# Tuning a nanobody against a DUF2867 protein

The target is a DUF2867 domain-containing protein from Pseudomonadota.

Target sequence: MNTPTAVAPPAGSRIALRLEGADFHDAWAIDAAEPSLSALGQFLKSARATPRWVDACMTLRNRAVQLVGLKNLGELSGIHPARPDADYRPGERVGIFTLFENTPDEVLLGDRDKHLDVVVSVHCARPAGQPVRVTVTTVVHTKNRLGRLYMLPVRPMHKLIAPSVLRAIGA

Starting nanobody, numbered sequentially rather than by an antibody scheme: QLQLVESGGGLVQAGGSLRLSCTASGSTLSMGWFRQGPGKEREFVAVIYIRSGKTYYVDSVKGRFTISRDNAKNTLYLQMNSLKSEDTAVYYCAALAEYNGYYNVYWGKGTRVTVSS

This is the structural model for those sequences.
Amino acid sequence: MNTPTAVAPPAGSRIALRLEGADFHDAWAIDAAEPSLSALGQFLKSARATPRWVDACMTLRNRAVQLVGLKNLGELSGIHPARPDADYRPGERVGIFTLFENTPDEVLLGDRDKHLDVVVSVHCARPAGQPVRVTVTTVVHTKNRLGRLYMLPVRPMHKLIAPSVLRAIGA
Amino acid sequence: QLQLVESGGGLVQAGGSLRLSCTASGSTLSMGWFRQGPGKEREFVAVIYIRSGKTYYVDSVKGRFTISRDNAKNTLYLQMNSLKSEDTAVYYCAALAEYNGYYNVYWGKGTRVTVSS
């Protein structure tokens, strides 16, 4: 059964540099159903197939955070459907995130505001003779008390959302 | 923008030792070493977290490599002992640093280490 598994961040990931001081981090892994996709391709596949209940949670989150001055991030599934992976450049928006780094085997995306920074790594391990293993690592650094308060409900919700979104990579 | 300059690479016989250095042009939150062997993907080697002083290593180098930092010189070191042919790689210094309110990872250009039998 190809089910997302909670794991440690992958040894080869650039995300290791960001782990200390993080208010939150976790990682989930799955075997890729489409092993030829780039790391960005895997991310886009998961974003485009985001379950409706996850989009609904983001809608509720966006409405609630407007009351306290956090950004409206939009929908996780709001990705341009036809754009080739190779055309994305660092600094561009990719759904709710800004693209920080884009290499074939790892992509880093994130969002930065005055309350917190989030960085997501999608890392593809390609061991010979084995399935491509995709690990999605999320790291959050809070910058103030409002950022820390925001993370209280986000931590448990992320443990539900991350594997649900990641499941598309394995389908 | 943060600049990282590596040095200390070279040719060494198996069983030998080598010390890599990496000097950062400014403050960092963490620093680490990655390596890319011939025909292989770039892999994590070690990281040191500046505030806590904690270190973490990939299993294949534990007990042989030691990462350390001279805070006064903003210089990262990697002491590599008991070198093996599989340690042959270009070694890259990497650092997390804040620039204009944003946390970014910066990379050096790399220094080549060749371990001969």

All structures and binding outcomes here are computed predictions, with no experiment behind them.

## 1. V47S

What happens when the binder's V47 becomes a small, polar serine?

Result: Computed binding goes down sharply. V47 rests against L17, a leucine on a target helix, and with serine the binder has no reliable pose. A hydroxyl is probably a poor partner for that greasy side chain. The starting nanobody remains the working design.

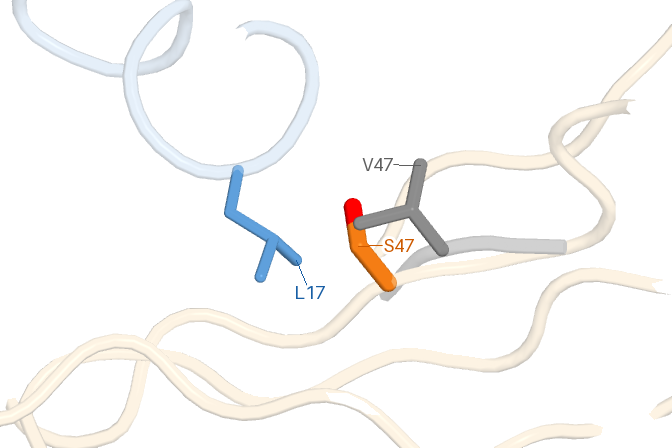
V47S beside target L17, with the old side chain in gray, the new one in orange and the target in blue. In every panel, a dashed line is a polar contact in that particular model; the description keeps to bonds found in a majority of the models.

## 2. S30M and N104E

How does the binder fare with two longer side chains, S30M and N104E?

Result: Predicted affinity decreases steeply, and neither substitution is kept. S30 sits against target L17 and hydrogen-bonds to its backbone, while N104 hydrogen-bonds to R112 on a target strand. The candidate cannot be placed with confidence, and this pairing alone cannot show which change is responsible.

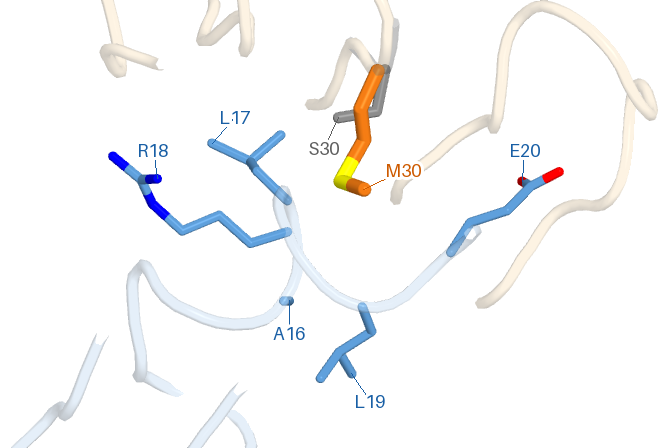
S30M laid onto the earlier pose, with target residues A16 through E20.

## 3. Y102N

What does exchanging an aromatic ring for a compact amide, Y102N, do?

Result: Computed binding goes up. The binder's tyrosine leans on target R112, whereas asparagine forms a hydrogen bond with K143 in a target loop. An amide oxygen is a natural acceptor for lysine, which may explain the gain. Y102N joins the working design.

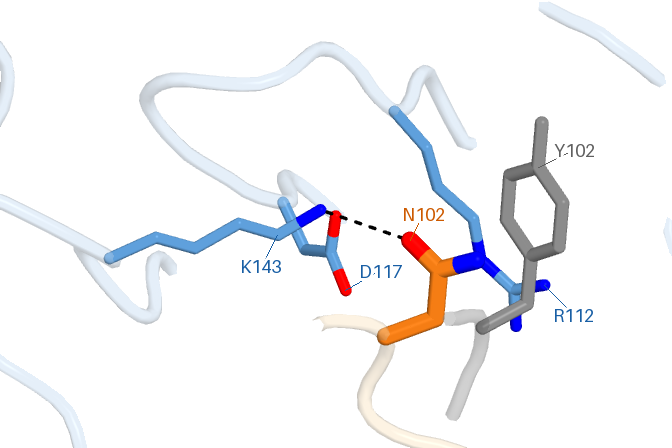
Y102N with target R112, D117 and K143.

## 4. N102H

How does histidine compare at the same binder position, as N102H?

Result: Predicted affinity is about the same. Histidine keeps the hydrogen bond to target K143, adds one to D117 and lies against R112. However, the backbone of binder Y103 loses its bond to R112, so gains and losses may cancel. The working design keeps N102.

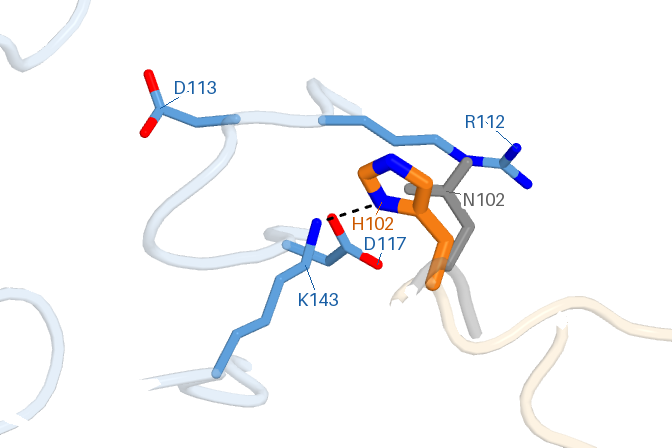
N102H among target R112, D113, D117 and K143.

## 5. Y49S

What if binder position 49 keeps a hydroxyl on a shorter side chain, with Y49S?

Result: There is a large drop in computed binding. Y49 hydrogen-bonds to the backbone of target A16 and presses against E20, just past the helix. Serine bonds to E20 instead, and binder S52 loses its own hydrogen bonds to that glutamate. Tyrosine's reach and bulk appear to matter, so Y49 stays.

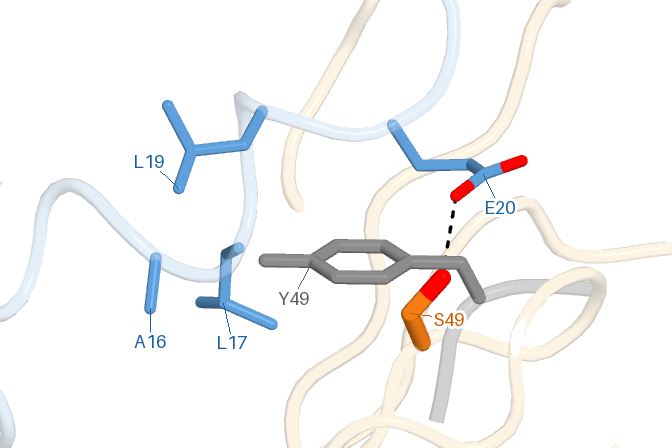
Y49S with target A16, L17, L19 and E20.

## 6. S30K

What is the effect of a positive charge at binder position 30, through S30K?

Result: Predicted affinity decreases greatly, and the substitution is set aside. Serine bonds to the backbone of target L17, but lysine yields no dependable pose. A long, charged side chain may not fit so close to the helix.

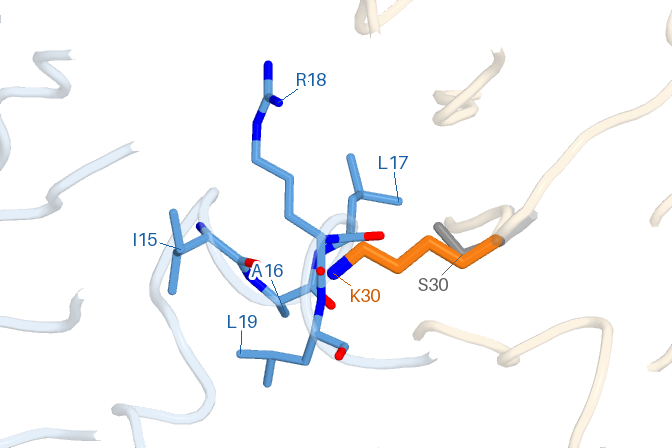
S30K overlaid on the earlier pose, alongside target residues I15 through L19.

## 7. T55K and N104D

How does the binder respond to a pair of new charges, T55K and N104D?

Result: Computed binding holds roughly steady. Position 55 makes no lasting target contact as either residue. At 104, the hydrogen bond to target R112 becomes a salt bridge, yet the pair brings no net benefit, perhaps because pairing charges costs them some contact with water. Neither is carried forward.

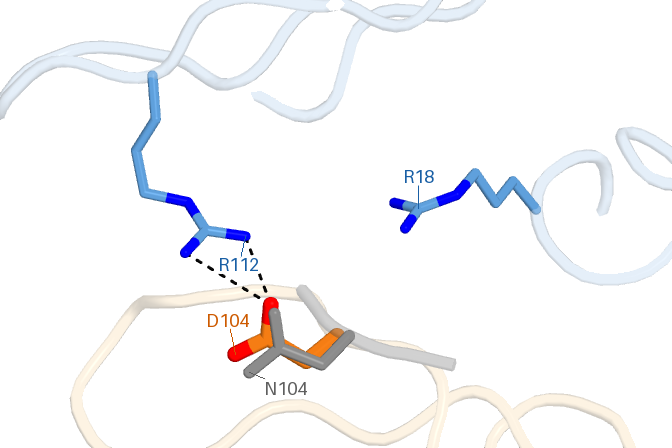
N104D near target R18 and R112.

## 8. A94V

What comes of adding a little hydrophobic bulk to the binder with A94V?

Result: Predicted affinity hardly moves. Alanine only grazes target L17 and valine makes fuller contact, but binder F34 loses its contact with that leucine. One hydrophobic partner seems simply to replace another, and the working design keeps A94.

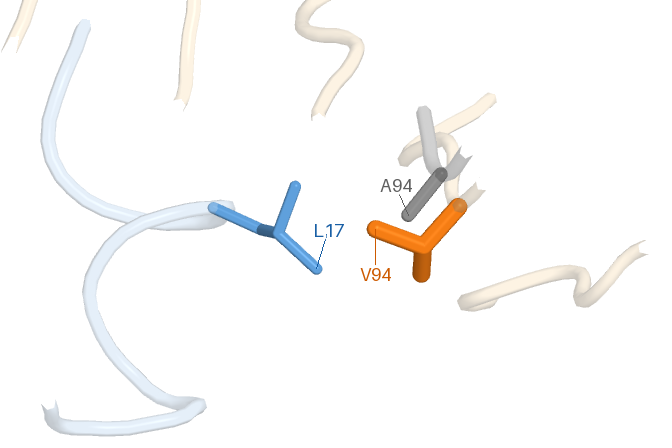
A94V next to target L17.

## 9. S30D

How does a short, acidic side chain do at binder position 30, as S30D?

Result: Computed binding goes far down. Serine's contact with target L17 gives way to a complex with no trustworthy pose. Repulsion from target E20 could contribute, but lysine also does badly here, so the simpler inference is that the site needs something small and uncharged. S30 stays.

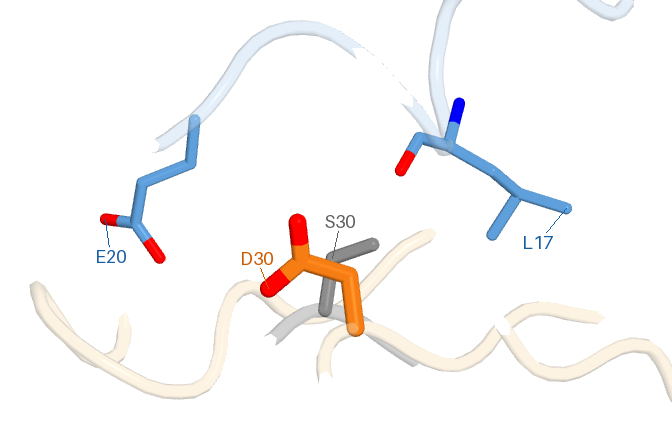
S30D with target L17 and E20.

## 10. G101W and N104E

What happens when G101W and N104E enter the binder together?

Result: There is little change in predicted affinity, and both are left out. Position 101 bonds to target K143 through its backbone, which tryptophan still does. E104 gives up asparagine's hydrogen bond to target R112 and only brushes R18 and R112, while binder Y103 loses its backbone bond to R112. Since N104E is tolerated here, S30M looks the likelier cause of the drop in candidate 2.

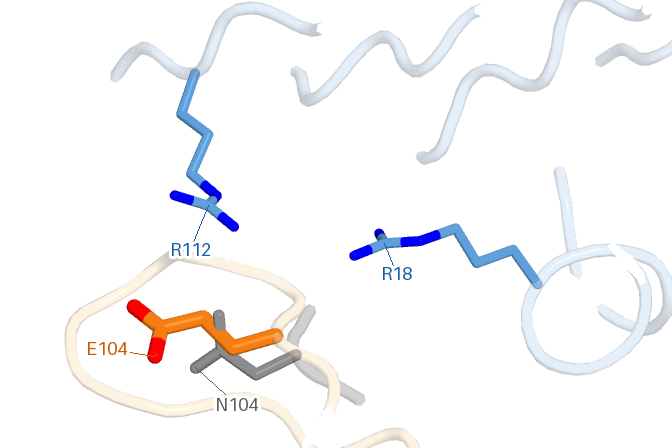
N104E alongside target R18 and R112.

## 11. L96V and N102T

What do two beta-branched residues, L96V and N102T, do for the binder?

Result: Predicted affinity decreases sharply, so the working design is unchanged. L96 nestles against target L17 and R18, and N102 bonds to target K143. With both replaced, no convincing pose emerges. The shorter side chains may fail to reach their partners, but their effects cannot be separated.

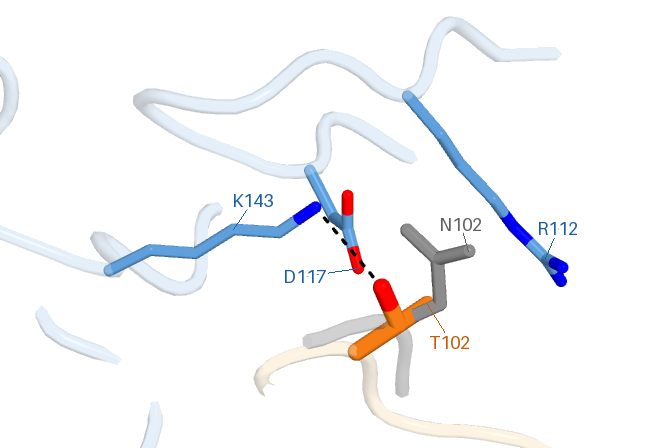
N102T with target R112, D117 and K143.

## 12. N102Y and Y103P

What if the binder's tyrosine returns at 102 with a proline beside it, as N102Y and Y103P?

Result: Computed binding falls a long way, and the pair is dropped. In the working design, Y103 lies against target D117 and H141 and makes backbone hydrogen bonds to R18, R112 and D117. Proline contacts only R18, and Y102 leaves target K143 for T98 and F100.

The whole pose shifts. Binder E98 and G101 now engage target R112 while N104 lets go of it, and binder V105 meets target E101. Proline, which stiffens the backbone and lacks an amide hydrogen, plausibly drives the shift, since the starting design holds the original pose with Y102.

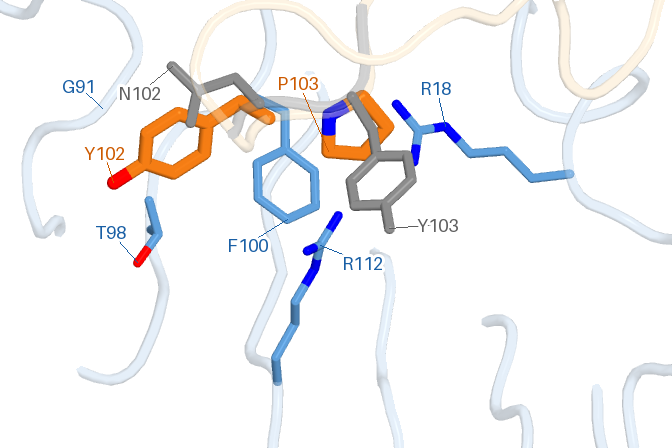
N102Y and Y103P, with the old binder laid onto the new pose, near target R18, G91, T98, F100 and R112.

## 13. A94N

How does a polar amide fare at binder position 94, with A94N?

Result: The decrease in predicted affinity is large. Alanine sits at the fringe of target L17, and asparagine leaves the binder without a well-defined pose. Because valine is tolerated, polarity in a hydrophobic spot seems a likelier problem than size alone. A94 is retained.

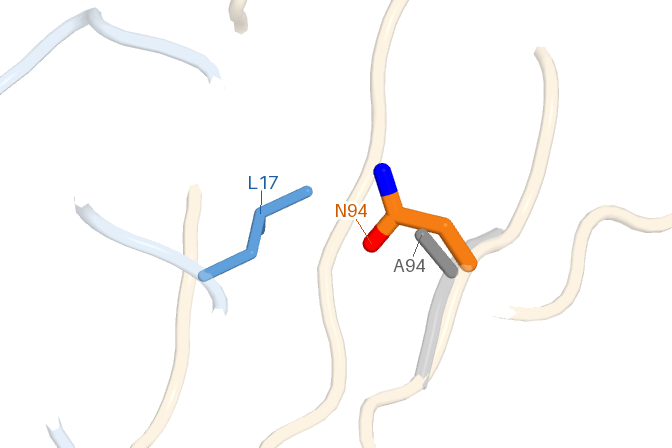
A94N beside target L17.

## 14. Y49F and S52H

What follows from combining Y49F and S52H in the binder?

Result: Computed binding goes down steeply, and neither is adopted. Phenylalanine lacks the hydroxyl that Y49 can offer the backbone of target A16, and histidine replaces a serine that hydrogen-bonds to target E20. The candidate's placement becomes uncertain, and either substitution or both could be the cause.

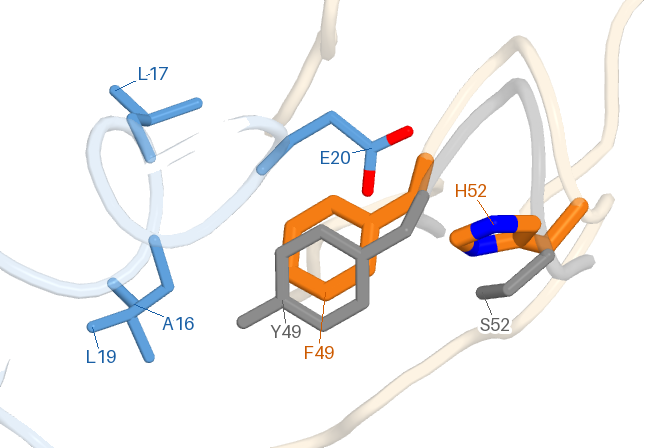
Y49F and S52H with target A16, L17, L19 and E20.

## 15. M31D and S52F

How do an acid and an aromatic ring, M31D and S52F, affect the binder?

Result: Predicted affinity is far lower, so both are discarded. M31 scarcely reaches target L17, S52 bonds to target E20, and the candidate has no credible pose. Aspartate might disturb the nanobody's own packing, or phenylalanine might crowd E20, but the contacts do not settle it.

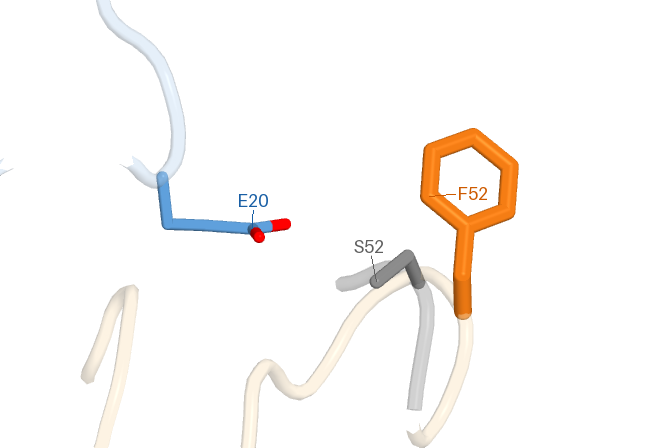
S52F near target E20.

## 16. I50R and N104D

What happens when the binder's N104D is paired with I50R?

Result: Predicted affinity increases, and both substitutions enter the working design. D104 turns the hydrogen bond with target R112 into a salt bridge. I50 has no consistent target contact, whereas R50 bonds to target E20 through its backbone.

The binder also regroups around E20: S30 and R51 gain backbone hydrogen bonds to it, L29 settles against it, and S52 releases it. N104D gives no gain alongside T55K, which hints that this rearrangement matters, but neither substitution is tested alone.

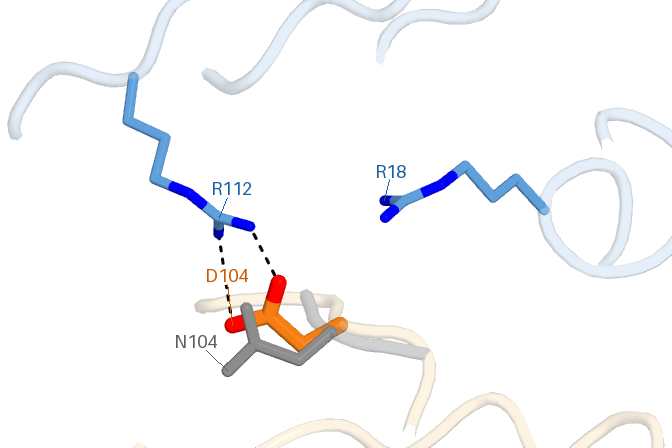
N104D with target R18 and R112.

## 17. V47L

What does a longer hydrophobic side chain do at binder position 47, as V47L?

Result: Computed binding goes up. In the working design valine now only skims target L17, while leucine fits against both A16 and L17. Together with the serine outcome, this suggests that the position needs nonpolar surface with enough reach to meet the helix. V47L is carried forward.

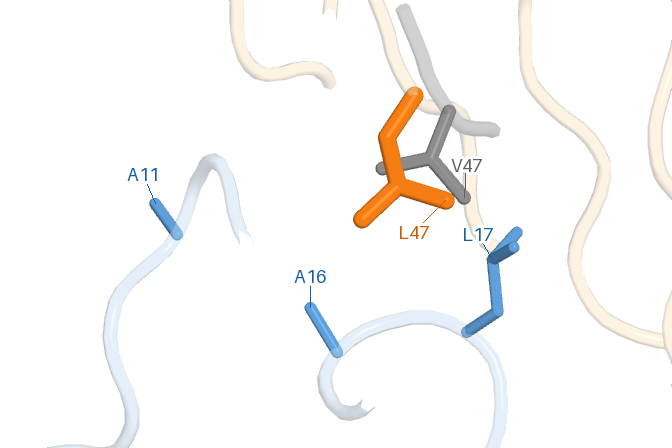
V47L with target A11, A16 and L17.

## 18. Y103F

What is the effect of removing a hydroxyl from the binder with Y103F?

Result: Predicted affinity is essentially unchanged. Both rings rest on target H141 and both backbones bond to target R112, with phenylalanine adding a backbone bond to D117. The hydroxyl therefore seems dispensable. The working design keeps Y103.

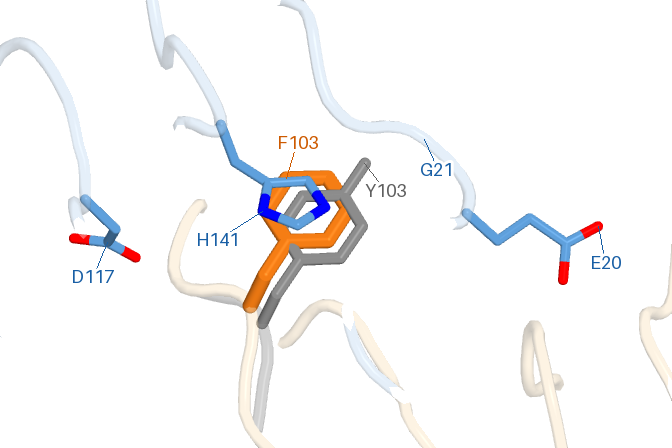
Y103F with target E20, G21, D117 and H141.

## The final design

The best design overall carries V47L, I50R, Y102N and N104D. Its computed binding is far above that of the starting nanobody, and its interface is predicted with confidence.

Final sequence: QLQLVESGGGLVQAGGSLRLSCTASGSTLSMGWFRQGPGKEREFVALIYRRSGKTYYVDSVKGRFTISRDNAKNTLYLQMNSLKSEDTAVYYCAALAEYNGNYDVYWGKGTRVTVSS

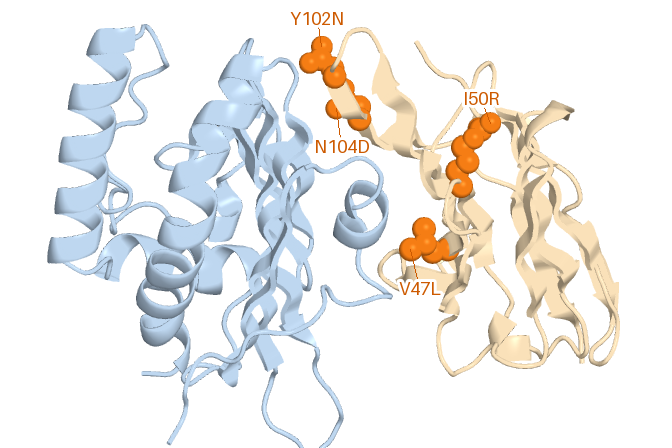
The whole final complex, with the target in pale blue, the binder in pale orange and the side chains of V47L, I50R, Y102N and N104D as orange spheres.

## What this target wants from a binder

The predictions favor a hydrophobic cradle for the target helix, centered on L17 and built from binder F34, L47, L96 and V105. Leucine is the best residue tried at 47, and either alanine or valine suits 94. Making these two positions polar, with V47S or A94N, sharply lowers computed binding.

At the end of the helix, they favor hydrogen bonds to the target's backbone and to its E20. That means a small serine at binder position 30 and a tyrosine at 49, with the backbones of 30, 50 and 51 gathered around E20, as seen when R50 and D104 arrive together. Charged residues at 30 and serine at 49 are changes to avoid. Bulky residues at 52 are also suspect, though they are tried only in pairs.

Along the target's strands and the adjoining loop, the predictions favor asparagine or histidine at binder position 102 to bond with target K143. Tyrosine or phenylalanine at 103 covers target H141, and aspartate at 104 pairs with target R112, although its separate benefit is unproven. Proline at 103 is best avoided. Extra contacts alone are a poor guide, since several candidates gain one, lose another and leave predicted affinity where it is.